The target is a bacterial helix-turn-helix transcriptional protein with the sequence: MKAQIIEKNGHPEFAVIPYEDYQHFLELLEDEADARTVAEFHEAYIAGREFLVPDEIVRRELTGESPIKLWREHRGLTQQELANRARISKPYLSQIETGKRQGTVETLAAIARSLEIPLDVLTD

The starting design is a 72-residue minibinder: SKKKPAGKTKFGRLARELTKILRKSDDQELKDGLIDVMEAFNDWRETGDDKYFLLSYRLAKALMKEIKRRAQ

Modelled complex:
């Protein structure tokens, strides 16, 4: 690497390098940061600390479907089965799924546990 | 206090934030961007080839940058 050093008061302050070398260094820094992000994710995924959202659920969520309905159907549960697990009535669950009622934090937590998903998936 | 949520990694947090923002958006181009992120991620899941994870992550970063640019 060829560089010209620009000094101020006898101290190196700037270096002039070819633009191609500058671009190469930026790529190396990005590659290093990305490698750390990959390693972070792999460690978390193996340890079970990273929750993965299936592609189908993302697509349906983007169309505006209820996250509770999406995850319930993904888990293969009827409304009655989920209501039983969460210890709420089926009509109450149906109202939450359609947006006619906003469940309490406690109710949403029970639903999230029953669906085996993190609570923040169901809250904004 | 809440348990630490899923998405504790940079990628997981970014993907969840994107999903929450975009489910409320009418902008189909931005929503399609998130679909591209998830498709690349699924390619990683199926192949184990980290080039697909890197693509997914870089697409997610670019998408968030564009969302923030439009909101300024």
């Amino acid at each position: 690497m060829k560089a010209q050093i620009i000094e101020k008061n006898g101290h190196p302050e700037f270096a002039v390098i070819p633009y191609e070398d500058y671009q190469h260094f930026l790529e190396l820094l990005e590659d290093e940061a990305d490698a750390r992000t990959v390693a972070e994710f792999h460690e978390a995924y193996i340890a079970g600390r990273e929750f993965l959202v299936p592609d189908e659920i993302v697509r349906r969520e983007l169309t505006g479907e209820s996250p509770i309905k999406l995850w319930r159907e993904h888990r293969g549960l009827t409304q009655q089965e989920l209501a039983n697990r969460a210890r709420i009535s089926k009509p109450y669950l149906s109202q939450i799924e359609t947006g006619k009622r906003q469940g309490t934090v406690e109710t949403l937590a029970a639903i999230a546990r029953s669906l085996e998903i993190p609570l923040d998936v169901l809250t904004d | 206090s809440k348990k630490k949520p899923a998405g504790k990694t940079k990628f997981g947090r970014l993907a969840r934030e994107l999903t929450k923002i975009l489910r409320k958006s009418d902008d189909q181009e931005l929503k399609d961007g998130l679909i591209d992120v998830m498709e690349a991620f699924n390619d990683w899941r199926e192949t184990g080839d980290d080039k697909y994870f890197l693509l997914s992550y870089r697409l997610a970063k670019a998408l968030m940058k564009e969302i923030k640019r439009r909101a300024q």

The site combines the target's hydrophobic V38, F41, L52, V58 and L62 with acidic residues, including D31, D34, E50, E61, D120 and D124. The binder meets it with three helices and an N-terminal loop. All structures and binding outcomes described here come from computation, and none from measurement.

## Variant 1: K31F and L34I

For the K31F and L34I variant, we expect weaker binding than for the starting design. Both original residues rest against target L62, with K31 also hydrogen-bonding to its backbone and L34 reaching target V58. Phenylalanine cannot supply that bond, which may contribute, but the variant has no reliable pose to confirm it.

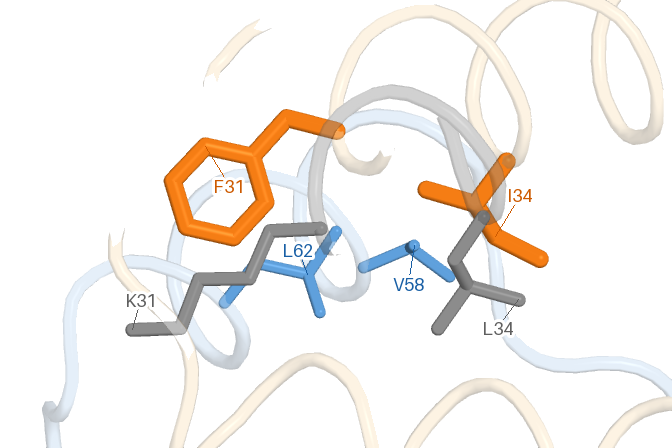
K31F and L34I are shown with old side chains in gray, new ones in orange, and target V58 and L62 in blue. These views use one predicted model apiece and draw its polar contacts as dashes; some don't hold up in repeat predictions, and the text doesn't count them.

## Variant 2: K3M

With K3M swapped in, the design is predicted to bind far more strongly than the start. The lysine has no stable partner, whereas methionine lies against target L52, V53 and P54. Binder K2 and K4 also gain backbone hydrogen bonds to target D55 and V53, respectively. A flexible, nonpolar side chain plausibly helps the binder's N-terminus pair with this target strand. K3M is carried forward.

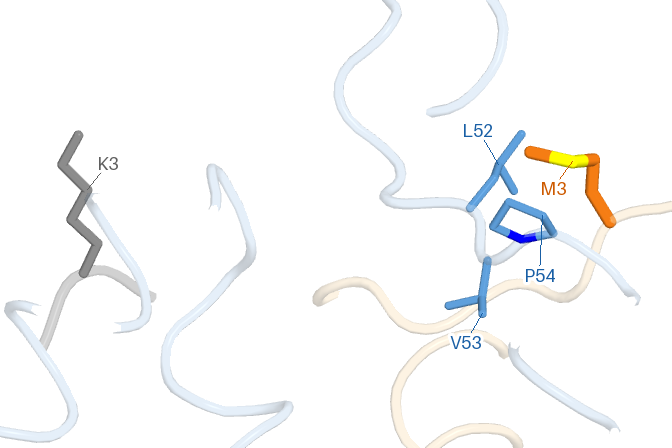
K3M is shown beside target L52, V53 and P54, with the old binder laid onto the new pose.

## Variant 3: M38K and Y57E

Under M38K and Y57E, the modelled interaction is heavily disfavoured relative to the best design so far. Binder M38 normally contacts target D55 and V58, while Y57 contacts target D34 and T37. The variant cannot be placed with confidence, but a charge beside the valine and an acid beside target D34 are both plausible costs.

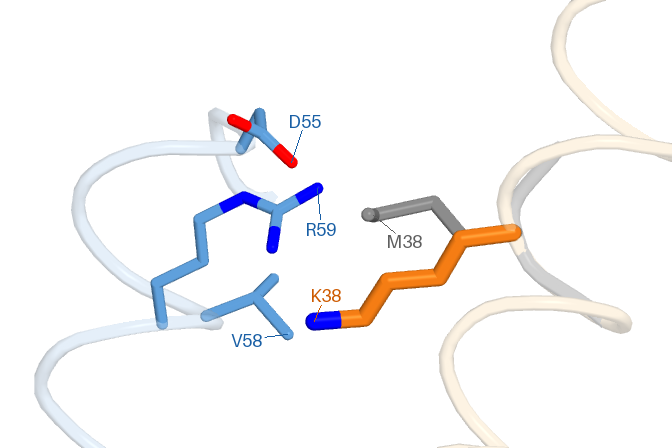
M38K is shown near target D55, V58 and R59, with the variant laid onto the earlier pose.

## Variant 4: K20Y and R23Y

Against the best design so far, the K20Y and R23Y variant is predicted to bind more weakly. Binder K20 originally hydrogen-bonds to the target backbone at D120 and T123, and binder R23 does so at G64 and E65. The tyrosines instead meet target R59, E61 and L62, which apparently does not compensate.

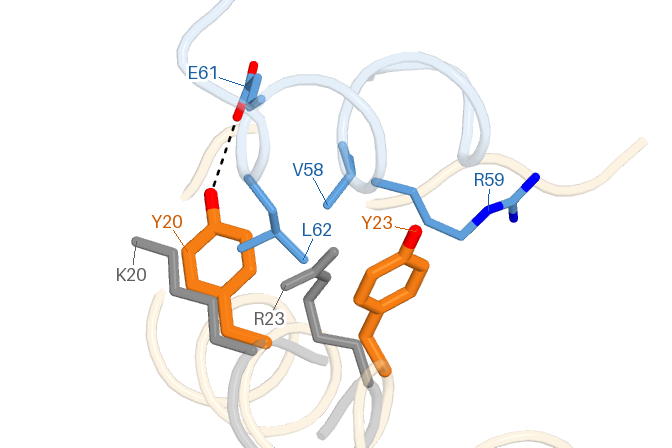
K20Y and R23Y are shown with target V58, R59, E61 and L62, with the old binder laid onto the new pose.

## Variant 5: P5F and T9N

For P5F with T9N, we expect binding far weaker than that of the best design so far. Binder P5 and T9 both sit against target F41 and E50. The new F5 only grazes target R49, and N9 trades a hydrogen bond to target E50 for one to the T37 backbone. Binder K2 and M3 lose contacts too, suggesting a disturbed strand pairing.

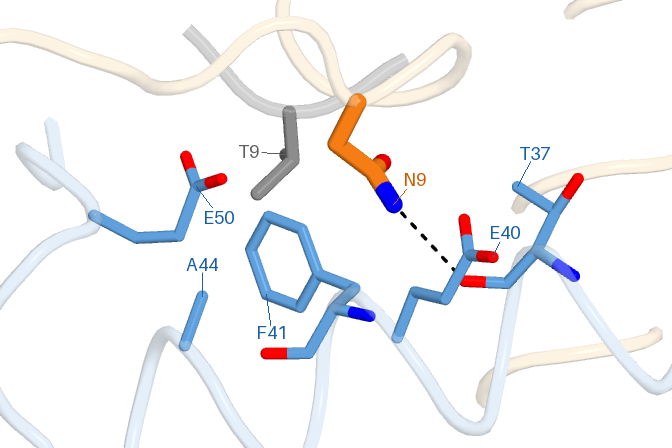
T9N is shown among target T37, E40, F41, A44 and E50.

## Variant 6: M3W and G7F

Introducing M3W and G7F gives a weaker predicted binder than the best design so far. Residue 3 leaves the target strand for target L119. Residue 7 exchanges backbone hydrogen bonds with target E50 and F51 for packing against target F51, V53 and V121. The added bulk seems to reroute the N-terminus, though neither change is tested alone.

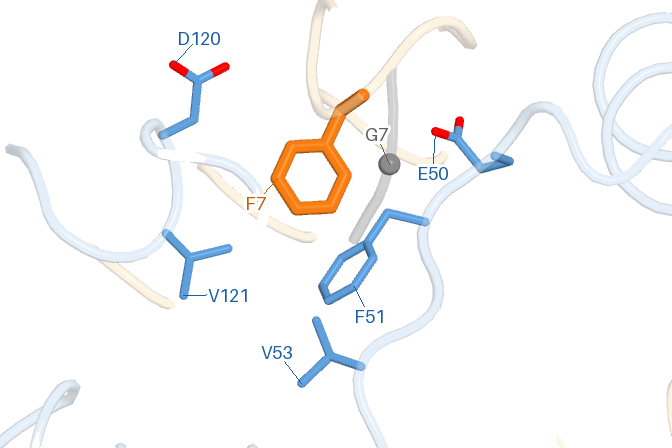
G7F is shown with target E50, F51, V53, D120 and V121.

## Variant 7: G12N and T19Y

With G12N and T19Y, the computed interaction is much less favourable than in the best design so far. Binder N12 hydrogen-bonds to target E50 and F51, where glycine made little contact, and Y19 adds a hydrogen bond to target E61. These local gains do not explain the result, but the contacts lost by binder K2 and M3 may.

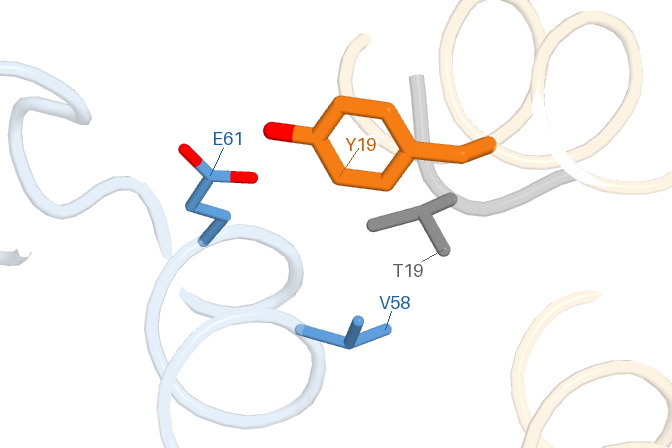
T19Y is shown beside target V58 and E61.

## Variant 8: W44R

Compared with the best design so far, W44R is predicted to bind far more weakly. The tryptophan nestles against target F41, H42 and Y45, and with arginine no dependable pose emerges. This aromatic patch probably needs a broad, largely nonpolar partner.

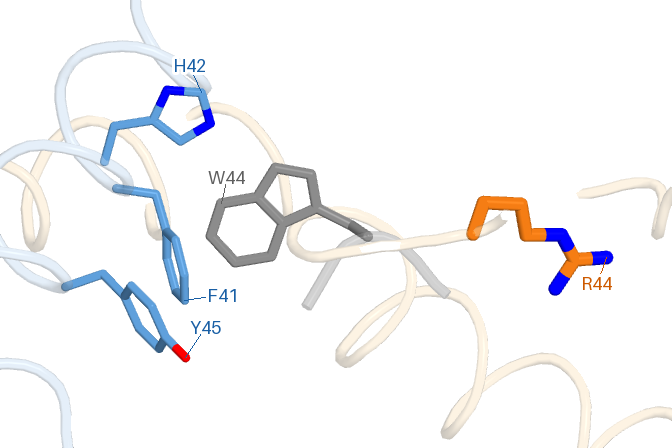
W44R is shown against target F41, H42 and Y45, with the variant laid onto the earlier pose.

## Variant 9: T9I and R45K

For T9I and R45K, expected binding falls far below that of the best design so far. Binder T9 hydrogen-bonds to target E50, and R45 to target Y45, but their replacements hardly reach these partners. The pose shifts and N-terminal contacts are lost. Either the missing hydroxyl or lysine's shorter reach could be responsible.

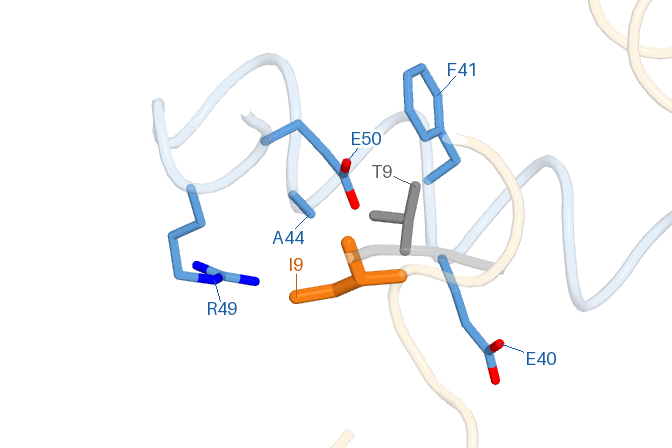
T9I is shown with target E40, F41, A44, R49 and E50.

## Variant 10: R16L and F53L

Swapping in R16L and F53L yields a stronger predicted binder than the best design so far. Binder L16 still lies against target D120 and V121, without arginine's salt bridge, and L53 keeps phenylalanine's partners, target V38 and F41. Binder K20 gains a hydrogen bond to target T123, and R23 a salt bridge to target E61. The smaller side chains may let the helices settle better, although their contributions cannot be separated. Both are carried forward alongside K3M.

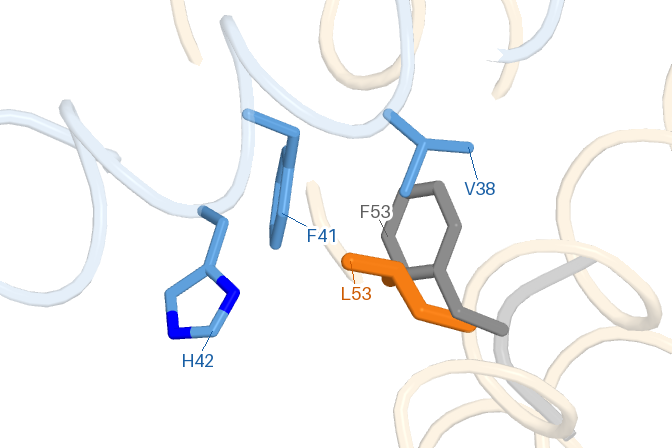
F53L is shown beside target V38, F41 and H42.

## Variant 11: R58K

Under R58K, the modelled interaction is essentially unaffected, so the best design so far stands. Lysine preserves arginine's salt bridges to target D31 and D34, suggesting that either positive side chain serves here.

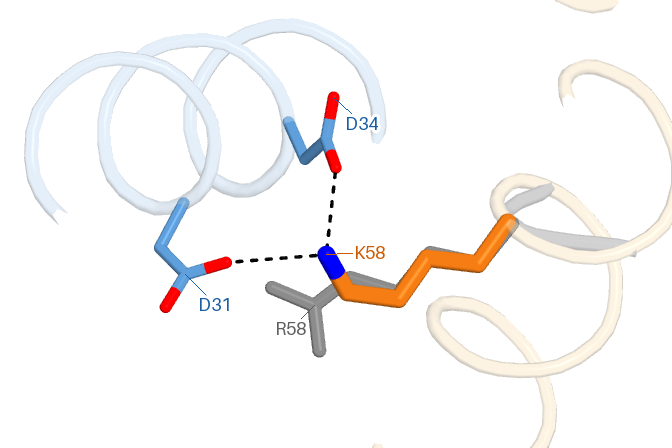
R58K is shown with target D31 and D34.

## Variant 12: R23I

Set against the best design so far, R23I has weaker predicted binding. Isoleucine still touches target E61 but cannot form arginine's salt bridges to target E61 and D124. A preference for positive charge here would also fit the earlier variant containing R23Y.

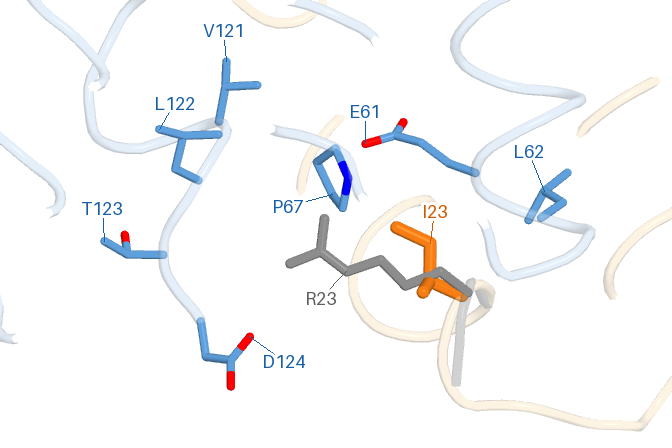
R23I is shown among target residues including E61, P67 and D124.

## Variant 13: R13K and R58K

For R13K with R58K, we expect binding on par with the best design so far. Binder residue 13 has no persistent target contact in either form, and K58 again pairs with target D31 and D34. Neither change is kept.

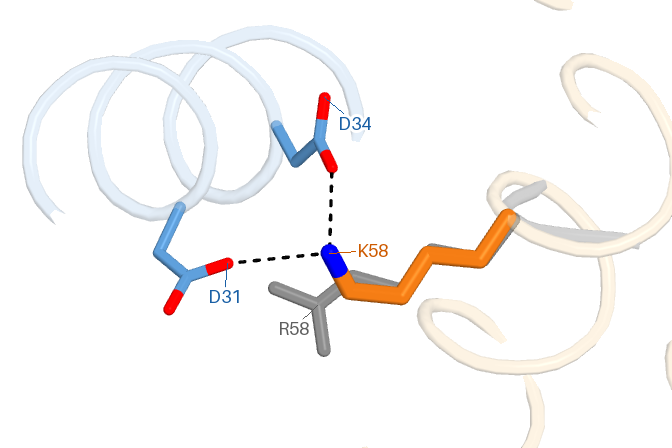
R58K is shown next to target D31 and D34.

## Variant 14: G7N

With G7N in place, the binder is predicted to bind much like the best design so far. Glycine's backbone bonds to target E50 and F51, while asparagine packs against both and hydrogen-bonds to the F51 backbone. Binder K2 and M3 lose contacts, perhaps offset by new ones from M3 and K4 to target R113, I117 and P118. Glycine is retained.

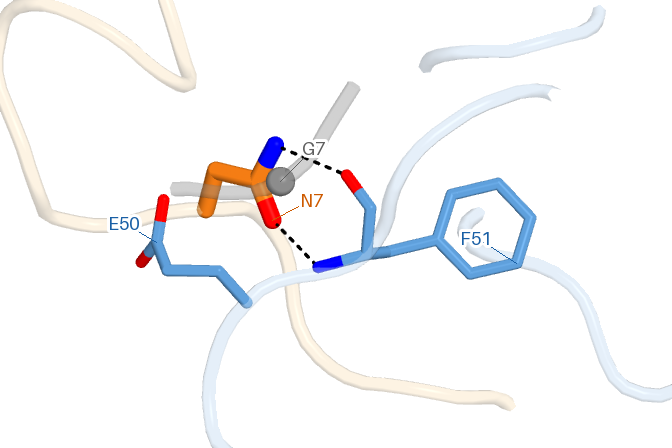
G7N is shown beside target E50 and F51.

## Variant 15: K10P and R13K

Under K10P and R13K, computed binding stays level with the best design so far. Binder K10 touches target T37 and hydrogen-bonds through its backbone to target E40, whereas proline simply rests on E40. Residue 13 remains unengaged. Proline is probably tolerated because it sits at the start of the helix. Neither change is adopted.

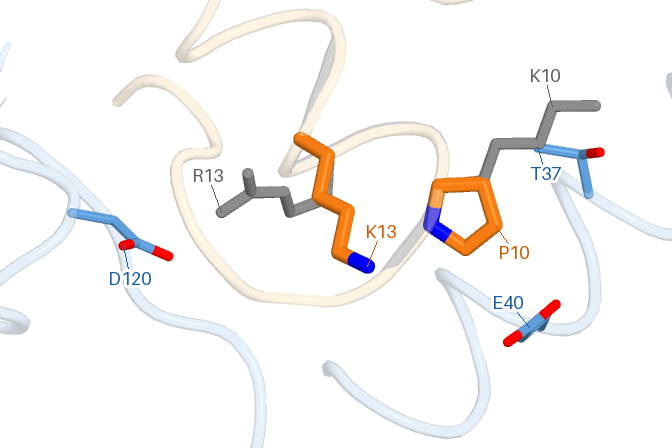
K10P and R13K are shown with target T37, E40 and D120.

## Variant 16: I35R

The I35R variant and the best design so far are predicted to bind about equally. Isoleucine leans on target R59, while arginine finds no lasting partner, so this contact appears dispensable. The change is not kept.

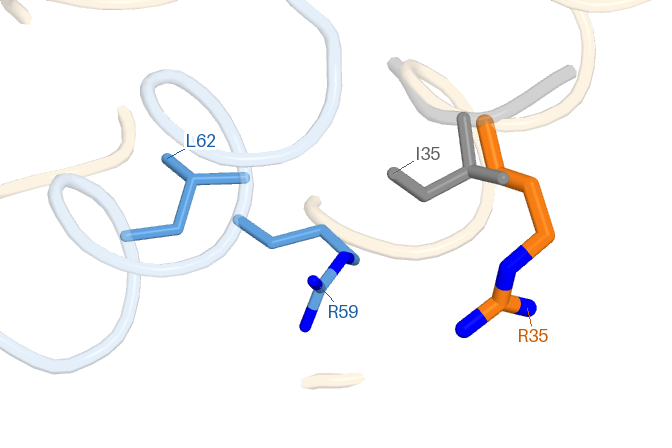
I35R is shown near target R59 and L62.

## What the target favours

The best design overall carries K3M, R16L and F53L, and has a confidently modelled interface with far stronger predicted binding than the start: SKMKPAGKTKFGRLALELTKILRKSDDQELKDGLIDVMEAFNDWRETGDDKYLLLSYRLAKALMKEIKRRAQ

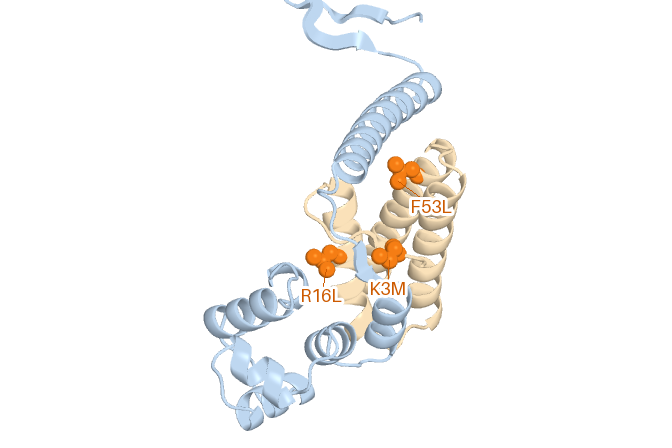
The final complex is shown with the target in pale blue, the binder in pale orange, and the K3M, R16L and F53L side chains as orange spheres.

The predictions favour a binder whose N-terminus pairs with the target's L52–P54 strand, with methionine at position 3 and P5 and T9 retained nearby. They favour tryptophan at binder position 44 against target F41, H42 and Y45, and leucines at binder positions 16 and 53, tested only together. The target's acidic residues appear to suit arginine at binder position 23 and either arginine or lysine at 58. Binder positions 10, 13 and 35 tolerate the changes tried.

The same predictions argue against replacing binder W44 with arginine or removing the charge of R23. Paired changes also caution against charges at binder positions 38 and 57, altering K31 and L34, crowding the N-terminus with aromatic rings, and giving up the hydrogen bonds of T9 and R45. New local contacts seem to be worth little when the strand pairing is lost in exchange.